Client: Which residue stands out at this site on the bacterial D-aminopeptidase?

Consultant: A tryptophan near the end of the chain, with a broad ring for a binder to cover. All structures and binding effects here come from calculation, not experiment.

Client: The target sequence is: MELVHGDEGRHSVNVYVSVDMEGISGIVHGEMMMSGEREYDRGRRLMTGDANAAVEGLVRAGASFVLVNDSHGPMRNLLIEDLHPAANLISGSGDAKEYCQLEGADSRKFDAAVFIGYHAMARTPGAIHPHTIAGAAVAELRLNGRPHGETGLNAAVLGSLGIPVVLVTGDSTTCAEARAFLGDQIETVAVKEACGRNAAICRPPAATRPEITEAAARALRRAGEIQPYRPQRPWRLEVDFLTMQQCDRASRIDGVERTGPVTIAIPGDDPWQQYRVLWAAIRAALYEPASWLG

The starting minibinder is: SSEEAEEALERIRERMRRLHEDVQEYLIRKHNGELSDEEEAEMKARLYESEEEIKEMIRDLKEENPDIDDELIDFMRKILFQIMQF

Structure prediction before any mutation:
Amino acid sequence: MELVHGDEGRHSVNVYVSVDMEGISGIVHGEMMMSGEREYDRGRRLMTGDANAAVEGLVRAGASFVLVNDSHGPMRNLLIEDLHPAANLISGSGDAKEYCQLEGADSRKFDAAVFIGYHAMARTPGAIHPHTIAGAAVAELRLNGRPHGETGLNAAVLGSLGIPVVLVTGDSTTCAEARAFLGDQIETVAVKEACGRNAAICRPPAATRPEITEAAARALRRAGEIQPYRPQRPWRLEVDFLTMQQCDRASRIDGVERTGPVTIAIPGDDPWQQYRVLWAAIRAALYEPASWLG
Amino acid sequence: SSEEAEEALERIRERMRRLHEDVQEYLIRKHNGELSDEEEAEMKARLYESEEEIKEMIRDLKEENPDIDDELIDFMRKILFQIMQF
């Protein structure tokens, strides 16, 4: 006999939202996304607005729990005082988040994930601030020999947890990359079209945010039809750094194999742990002495 | 004297280089699981003690050389701040 009991008998619909900043409506320049810059507070409001639009759509489609992770730079950019009341926010220091852009994705069983404000991978022409994880250190990231950006990498890690990514927003190039890795069944919203690294044809938030809301709702309703992205295991993650010194530093991290002057590999069959090792290696690479020190 | 100021500057530079190396070693050992909670606290305490000693050396350099460029003093303070962002 199936028992149906008010709220206790309903299935929870849990959604994970990772929010980056480069792909947010109206953001085109580092001054809008870097702490301490003149436009940063404006960038924070724009970021929060796109995140809220996504949460609204998820709620309309029946999400009962929405976990939002601030996934950009210091990872405390979102304005909690202005955040959608249905959202729960992971905010904090980037180095305190051991799993970084996917912090909290293992905290419960999530039915779907949403990527808001994402960007194209390193070396992608026609994109706003293309890079992979750390533009100051990473020339290219590969998973099983194939170049991956944060969209593909994060989706693959979530896929190893059984979580499909169902919506990606960003510039039009990011949306094309998302479909190339995750397939045509996901929703994408192109909020801008890059004219170069720091210039774009921007659609105003008043136009893009209703589209994000509607896309999030459609994506959640179809989440059961979208397969998690699962590259063949075991995984081999590889990073080409910009300098040998960055590779020197990254190579000191346990679980890292140096395979060339600027190249490391992280082999294994535990994507969640390999993701942790990858971020540790890249953070070690980024810890550079100022040139004055010699 | 100008020679004394240059020598003090070089001592500060050497101390900051050593602090940077110590922070780097701390971060590697921490990630690799080589530090107990007590060992981590002890290493961090030594890092912060070294930071304070360097701040004192920079202050003494400025006090003993009032005509030294304030931009150079601010530059050294920024580098020290950057070293301690771990």
């Amino acid at each position: 006999m199936e028992l149906v009991h008010g709220d206790e008998g309903r299935h929870s619909v849990n959604v994970y939202v990772s929010v980056d900043m480069e792909g947010i409506s109206g953001i085109v320049h580092g001054e809008m996304m870097m702490s301490g810059e003149r436009e940063y507070d404006r960038g924070r409001r724009l970021m929060t607005g796109d995140a809220n639009a996504a949460v609204e759509g998820l709620v309309r489609a029946g999400a009962s729990f929405v976990l939002v992770n601030d996934s950009h730079g210091p990872m405390r950019n979102l304005l909690i005082e202005d955040l959608h009341p249905a959202a729960n926010l992971i905010s904090g220091s980037g180095d305190a988040k051991e799993y970084c852009q996917l912090e909290g994705a293992d905290s419960r069983k999530f039915d779907a994930a949403v990527f808001i404000g994402y960007h194209a991978m390193a070396r992608t022409p026609g994109a706003i601030h293309p890079h992979t994880i750390a533009g100051a250190a990473v020339a290219e990231l590969r998973l099983n020999g194939r170049p991956h950006g944060e969209t593909g990498l994060n989706a693959a890690v979530l896929g190893s947890l059984g979580i499909p990514v169902v919506l990606v927003t960003g510039d039009s190039t990011t949306c094309a990359e998302a479909r190339a890795f995750l397939g045509d069944q996901i929703e994408t919203v192109a909020v801008k079209e890059a004219c170069g690294r720091n210039a774009a044809i921007c659609r105003p938030p008043a136009a893009t945010r209703p589209e994000i809301t509607e896309a999030a709702a459609r994506a959640l309703r179809r989440a059961g039809e979208i397969q998690p992205y699962r590259p063949q295991r075991p995984w081999r993650l590889e990073v080409d750094f910009l300098t040998m010194q960055q590779c020197d530093r990254a190579s000191r991290i346990d679980g890292v194999e140096r395979t060339g002057p600027v190249t490391i590999a992280i082999p294994g069959d535990d994507p969640w742990q390999q993701y942790r090792v990858l971020w540790a290696a890249i953070r070690a690479a980024l810890y550079e002495p100022a040139s004055w020190l010699g | 004297s100008s020679e004394e100021a240059e020598e003090a500057l070089e001592r500060i530079r050497e101390r900051m280089r050593r602090l940077h190396e110590d922070v780097q070693e701390y971060l590697i050992r921490k990630h690799n699981g080589e530090l107990s909670d007590e060992e981590e606290a002890e290493m961090k305490a030594r890092l912060y003690e070294s930071e304070e000693e360097i701040k004192e050396m920079i202050r003494d350099l400025k006090e003993e050389n009032p005509d030294i460029d304030d931009e150079l003093i601010d530059f050294m303070r920024k580098i020290l701040f950057q070293i301690m962002q771990f």

How do they meet?

Consultant: The binder's first and third helices surround the target's Trp292 and Leu293, and the first continues past Tyr287 to Arg252. The binder ends at position 86, so higher numbers always belong to the target.

Client: The first step puts phenylalanine in place of Gln24.

Consultant: That is a large predicted gain, and it becomes the parent sequence, our running best. Glutamine touches only Tyr287, while the ring also reaches Arg249, Arg252 and Ala284. An aromatic face probably suits both the tyrosine and the arginines' flat charged groups.

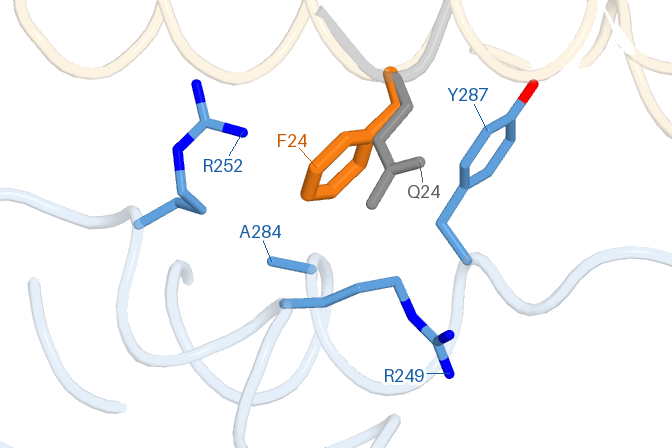
Phenylalanine in place of Gln24 near Arg249, Arg252 and Tyr287, with the old side chain gray, the new orange and target residues blue. Here and below, any dashes link polar atoms that lie close in one sampled model; the text counts only contacts that most of the models share.

Client: And leucine in place of Phe24?

Consultant: It is expected to hurt, so phenylalanine stays. Leucine keeps Arg249 and Tyr287 but loses Arg252 and Ala284, suggesting that ring size and shape matter beyond hydrophobicity.

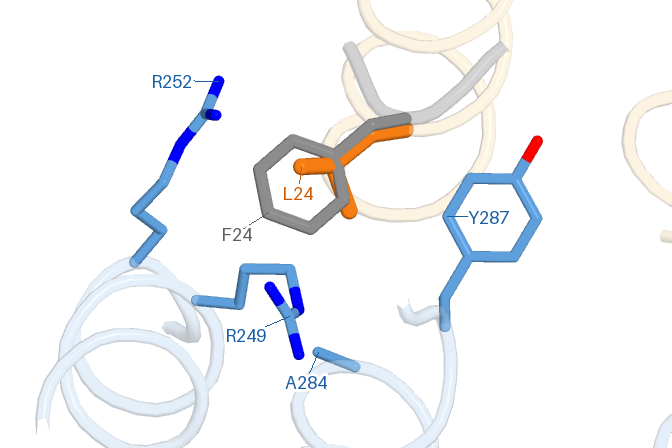
Leucine in place of Phe24, with Arg249, Arg252, Ala284 and Tyr287.

Client: What about leucine in place of His31?

Consultant: The calculation favors it, and it joins the parent sequence. Leucine retains histidine's contacts with Ile253 and Ala280, adding Arg283 and a backbone hydrogen bond to Arg276. A nonpolar side chain plausibly fits those hydrophobic neighbors better.

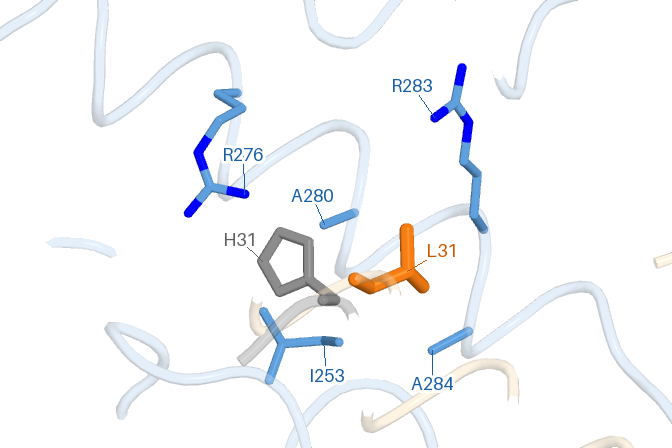
Leucine in place of His31, among Ile253, Arg276, Ala280 and Arg283.

Client: Lysine in place of Arg13?

Consultant: Predicted binding is about the same, so arginine remains. Both long, positive side chains lie against Trp292 and hydrogen-bond to its backbone.

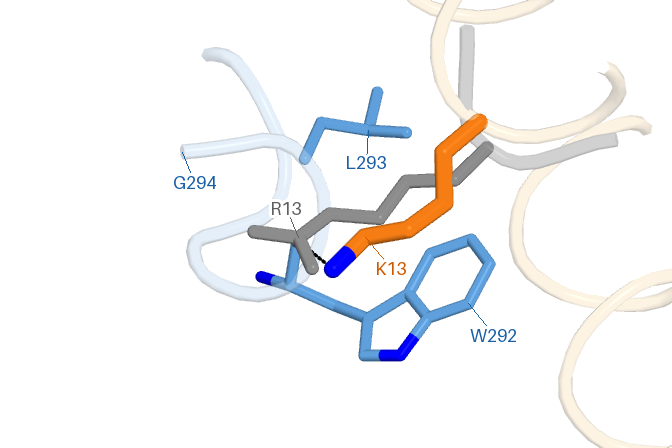
Lysine in place of Arg13, beside Trp292, Leu293 and Gly294.

Client: How does isoleucine in place of Leu9 fare?

Consultant: It is computed to be neutral and is not kept. Leucine rests on Trp292 whereas isoleucine only grazes it, so this contact seems to contribute little.

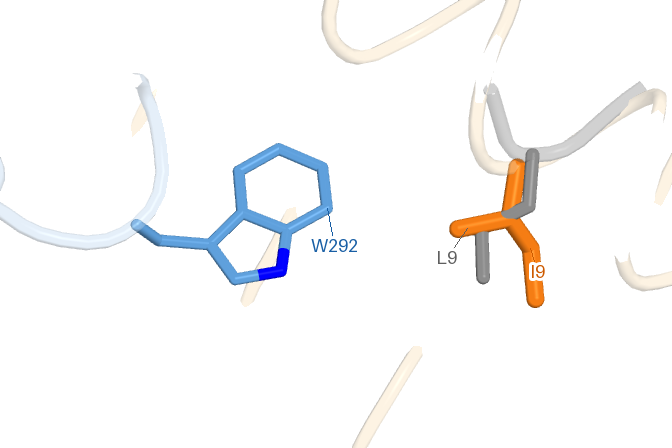
Isoleucine in place of Leu9, near Trp292.

Client: Suppose we put leucine in place of Met16.

Consultant: No real change is expected, and methionine stays. It touches Trp292 and Leu293, while leucine reaches only Leu293. The binder's Ile83 also loses Leu293, apparently at little cost.

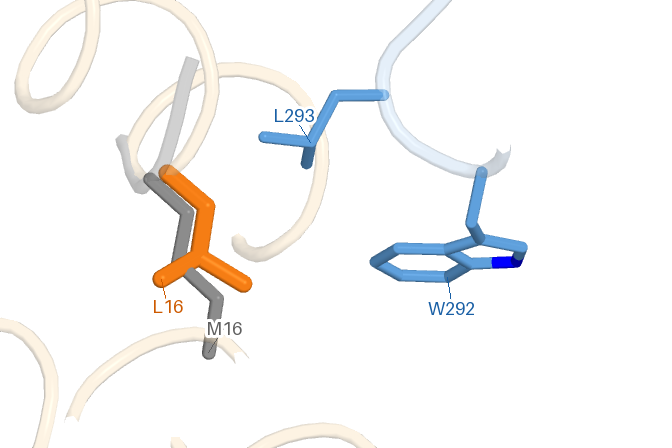
Leucine in place of Met16, with Trp292 and Leu293.

Client: And arginine in place of Lys30?

Consultant: The calculation is indifferent, so we keep lysine. It only brushes the target's Asp95, and arginine finds no lasting partner.

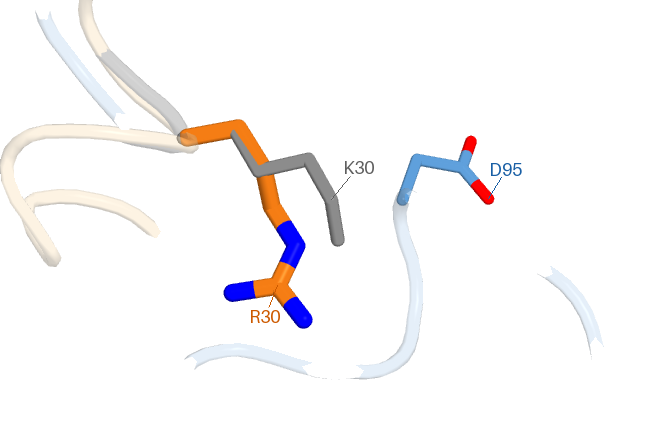
Arginine in place of Lys30, shown with Asp95.

Client: This step combines phenylalanine in place of Arg13, leucine in place of Met76 and valine in place of Ile79.

Consultant: Together they are predicted to diminish binding and are dropped. Position 13 loses its hydrogen bond and most of its contact with Trp292, and position 76 leaves that ring. Valine keeps Trp292 but misses Ala290 and Leu293, which isoleucine reaches. No single substitution can be blamed.

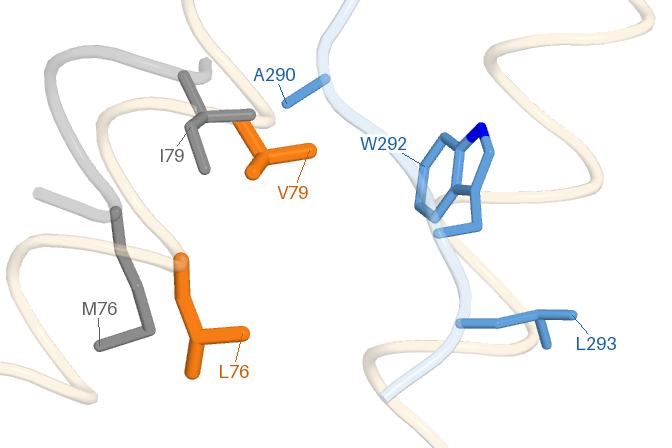
Valine in place of Ile79 and leucine in place of Met76, with Ala290, Trp292 and Leu293.

Client: What does tryptophan in place of Arg13 do?

Consultant: It gives a predicted loss, leaving the parent sequence unchanged. The new ring touches Trp292 without arginine's backbone hydrogen bond. The binder's Arg17, Met76 and Ile79 also lose contacts with Trp292 or Leu293, so the bulk may unsettle its neighbors.

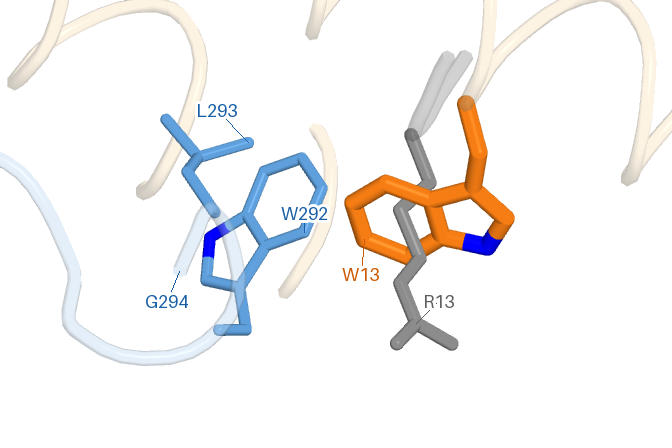
Tryptophan in place of Arg13, beside Trp292, Leu293 and Gly294.

Client: Lysine in place of Glu34?

Consultant: Predicted binding hardly moves, and glutamate stays. A like-charge pairing with the target's Asp254 becomes a salt bridge, so the contacts don't explain the result. Water may screen these loop charges.

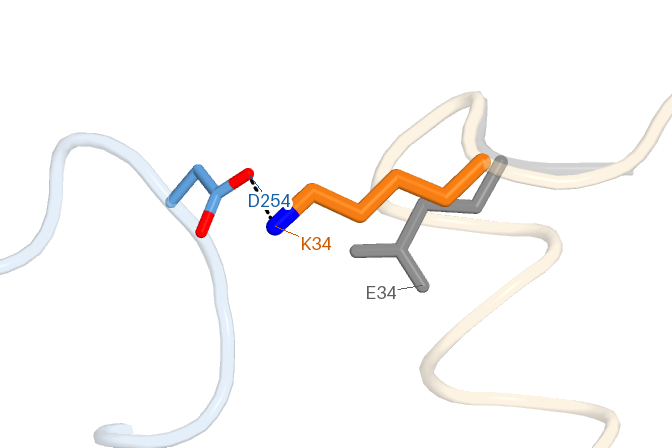
Lysine in place of Glu34, near Asp254.

Client: Then glutamine in place of Ile28?

Consultant: The calculation strongly disfavors it, so isoleucine is retained. Both lie against Arg252, and glutamine adds a hydrogen bond to it, but the binder's Glu25 loses its salt bridge with that arginine. Nonpolar support for Arg252, together with the bridge, seems worth more than the new bond.

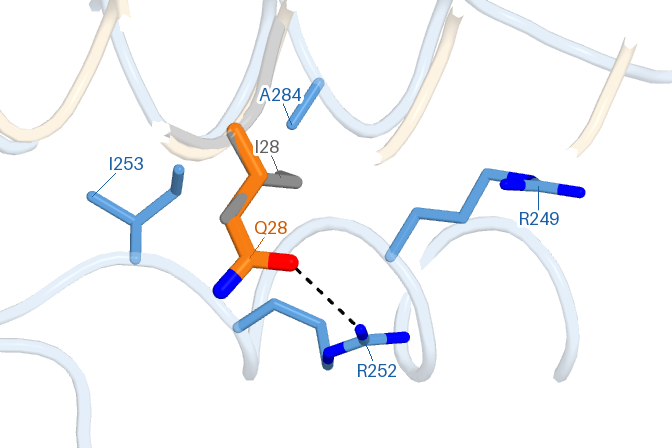
Glutamine in place of Ile28, with Arg249, Arg252, Ile253 and Ala284.

Client: Now take tyrosine in place of His20, alanine in place of Val23 and leucine in place of Phe86.

Consultant: The set is predicted to boost binding, and all three enter the parent sequence. Tyrosine keeps histidine's contacts with Tyr287 and Pro289 and adds a hydrogen bond to the Tyr287 backbone. Alanine largely withdraws from Tyr287, while Leu86 settles against it, where phenylalanine only skimmed it. The binder's Arg17 also gains contact with Leu293 and a hydrogen bond to the Gly294 backbone. The credit cannot be divided.

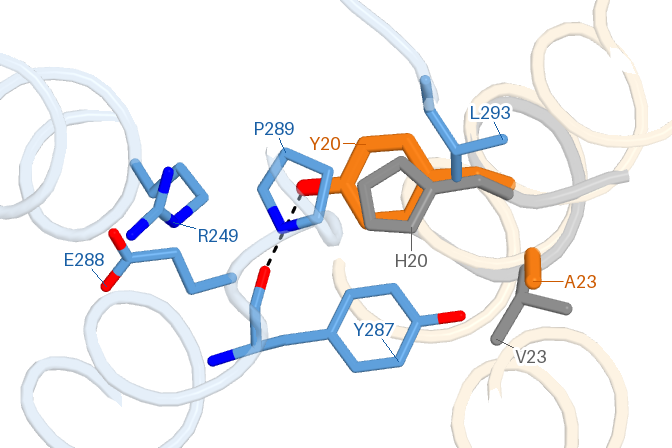
Tyrosine in place of His20 and alanine in place of Val23, near Tyr287, Glu288 and Pro289.

Client: How about tyrosine in place of Leu9, threonine in place of Tyr20 and glutamate in place of Ile79?

Consultant: That combination is expected to hurt and is set aside. Position 9 still touches Trp292, but threonine loses the bond to the Tyr287 backbone. Glutamate hydrogen-bonds to Trp292 while giving up Ala290 and Leu293. The missing bond or a charge amid nonpolar residues could be responsible.

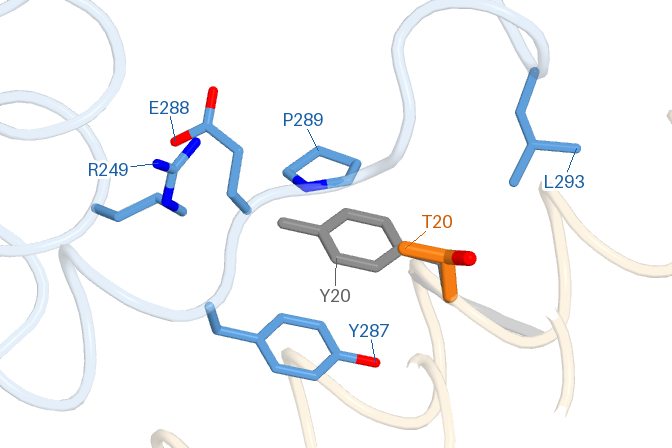
Threonine in place of Tyr20, near Tyr287, Glu288 and Pro289.

Client: And methionine in place of Ile79, alone?

Consultant: The result is a predicted loss, so isoleucine stays. Both touch Ala290, Trp292 and Leu293, and although Arg17 loses its bond to Gly294, the contacts offer no clear explanation. Isoleucine's stiffer, branched shape may fit better.

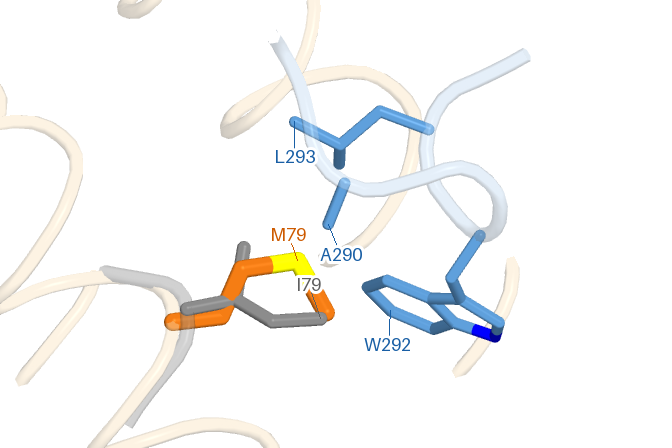
Methionine in place of Ile79, against Ala290, Trp292 and Leu293.

Client: Leucine in place of Phe75?

Consultant: The predictions call it about even, and phenylalanine remains. Either covers Trp292, so a ring seems optional here. Arg17 loses its Leu293 and Gly294 contacts, suggesting those are dispensable.

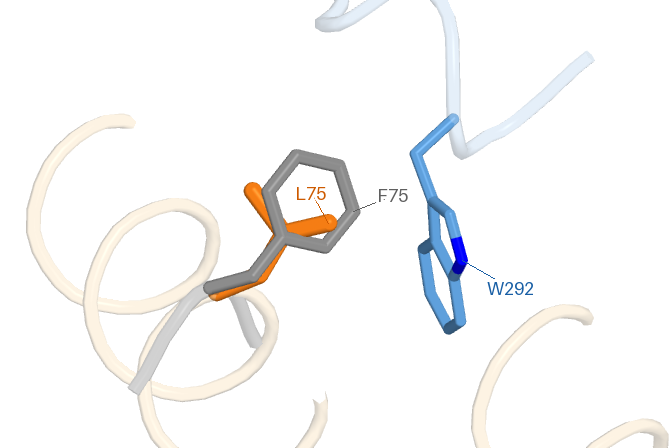
Leucine in place of Phe75, beside Trp292.

Client: Consider tryptophan in place of Arg13, arginine in place of Lys30 and phenylalanine in place of Gln82.

Consultant: They bring a large predicted loss, and none is kept. Arginine 30 forms a salt bridge with Asp95, but Phe82, like glutamine, only skims the target. Tryptophan removes Arg13's hydrogen bond, which in this parent sequence goes to the Leu293 backbone. Met76 again loses Trp292, and Ile79 loses Leu293. Given its earlier result, tryptophan probably contributes, though it may not explain the whole drop.

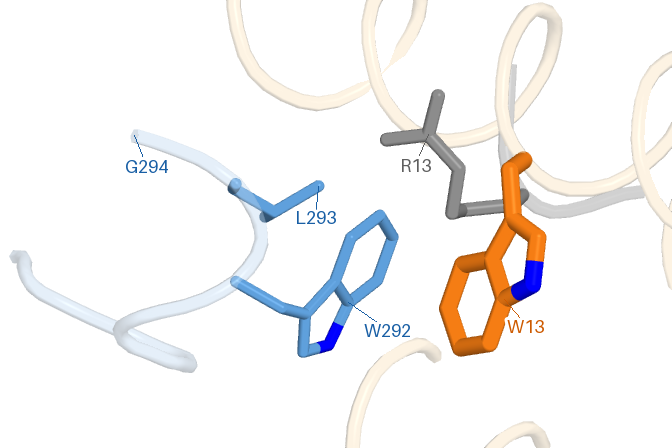
Tryptophan in place of Arg13, with Trp292, Leu293 and Gly294.

Client: What of glutamate in place of Arg13?

Consultant: It is disfavored by the calculation, so arginine stays. Glutamate touches Trp292 but cannot donate the hydrogen bond to Leu293. The binder's Arg17 and Tyr20 also lose their bonds to the target's backbone. Every variant at 13 suggests that a long, positive donor suits this end of the target chain.

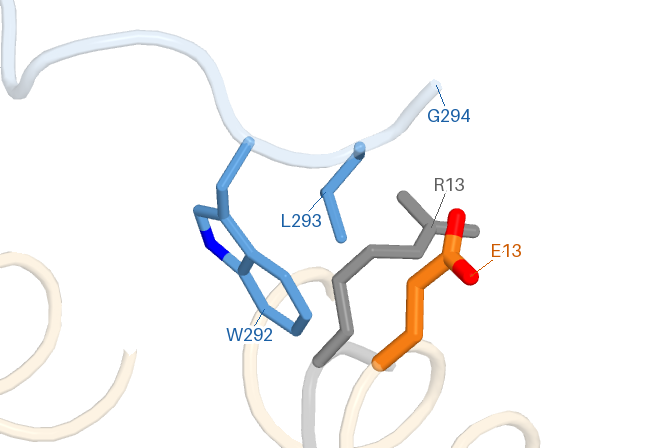
Glutamate in place of Arg13, near Trp292, Leu293 and Gly294.

Client: Which design comes out best overall?

Consultant: The one carrying Tyr20, Ala23, Phe24, Leu31 and Leu86. Its interface is modelled with confidence, and it is predicted to bind far better than the start.

Its sequence is: SSEEAEEALERIRERMRRLYEDAFEYLIRKLNGELSDEEEAEMKARLYESEEEIKEMIRDLKEENPDIDDELIDFMRKILFQIMQL

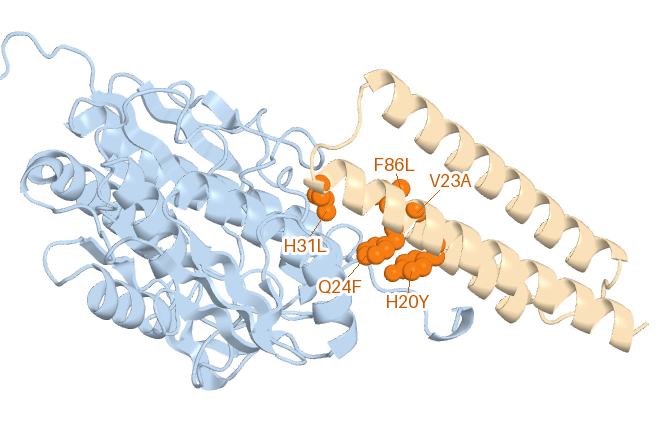
The final complex, with the target pale blue, the binder pale orange and side chains that differ from the start as orange spheres.

Client: So what does this target want from a binder?

Consultant: The predictions favor an aromatic ring at binder position 24, between the target's arginines and Tyr287, and leucine at 31 against Ile253 and Ala280. They favor nonpolar Ile28 beside Arg252, with Glu25 supplying the salt bridge. Tyr20, Ala23 and Leu86 are favored as a group around Tyr287.

At Trp292 and Leu293, they favor isoleucine at 79 and arginine or lysine at 13, bonding to the target's backbone. Positions 9, 16 and 75 tolerate the similar nonpolar residues tried, and the charge edits at 30 and 34 offer no predicted advantage alone. The calculations advise against leucine at 24, glutamine at 28, methionine at 79, and bulky aromatic or acidic side chains at 13.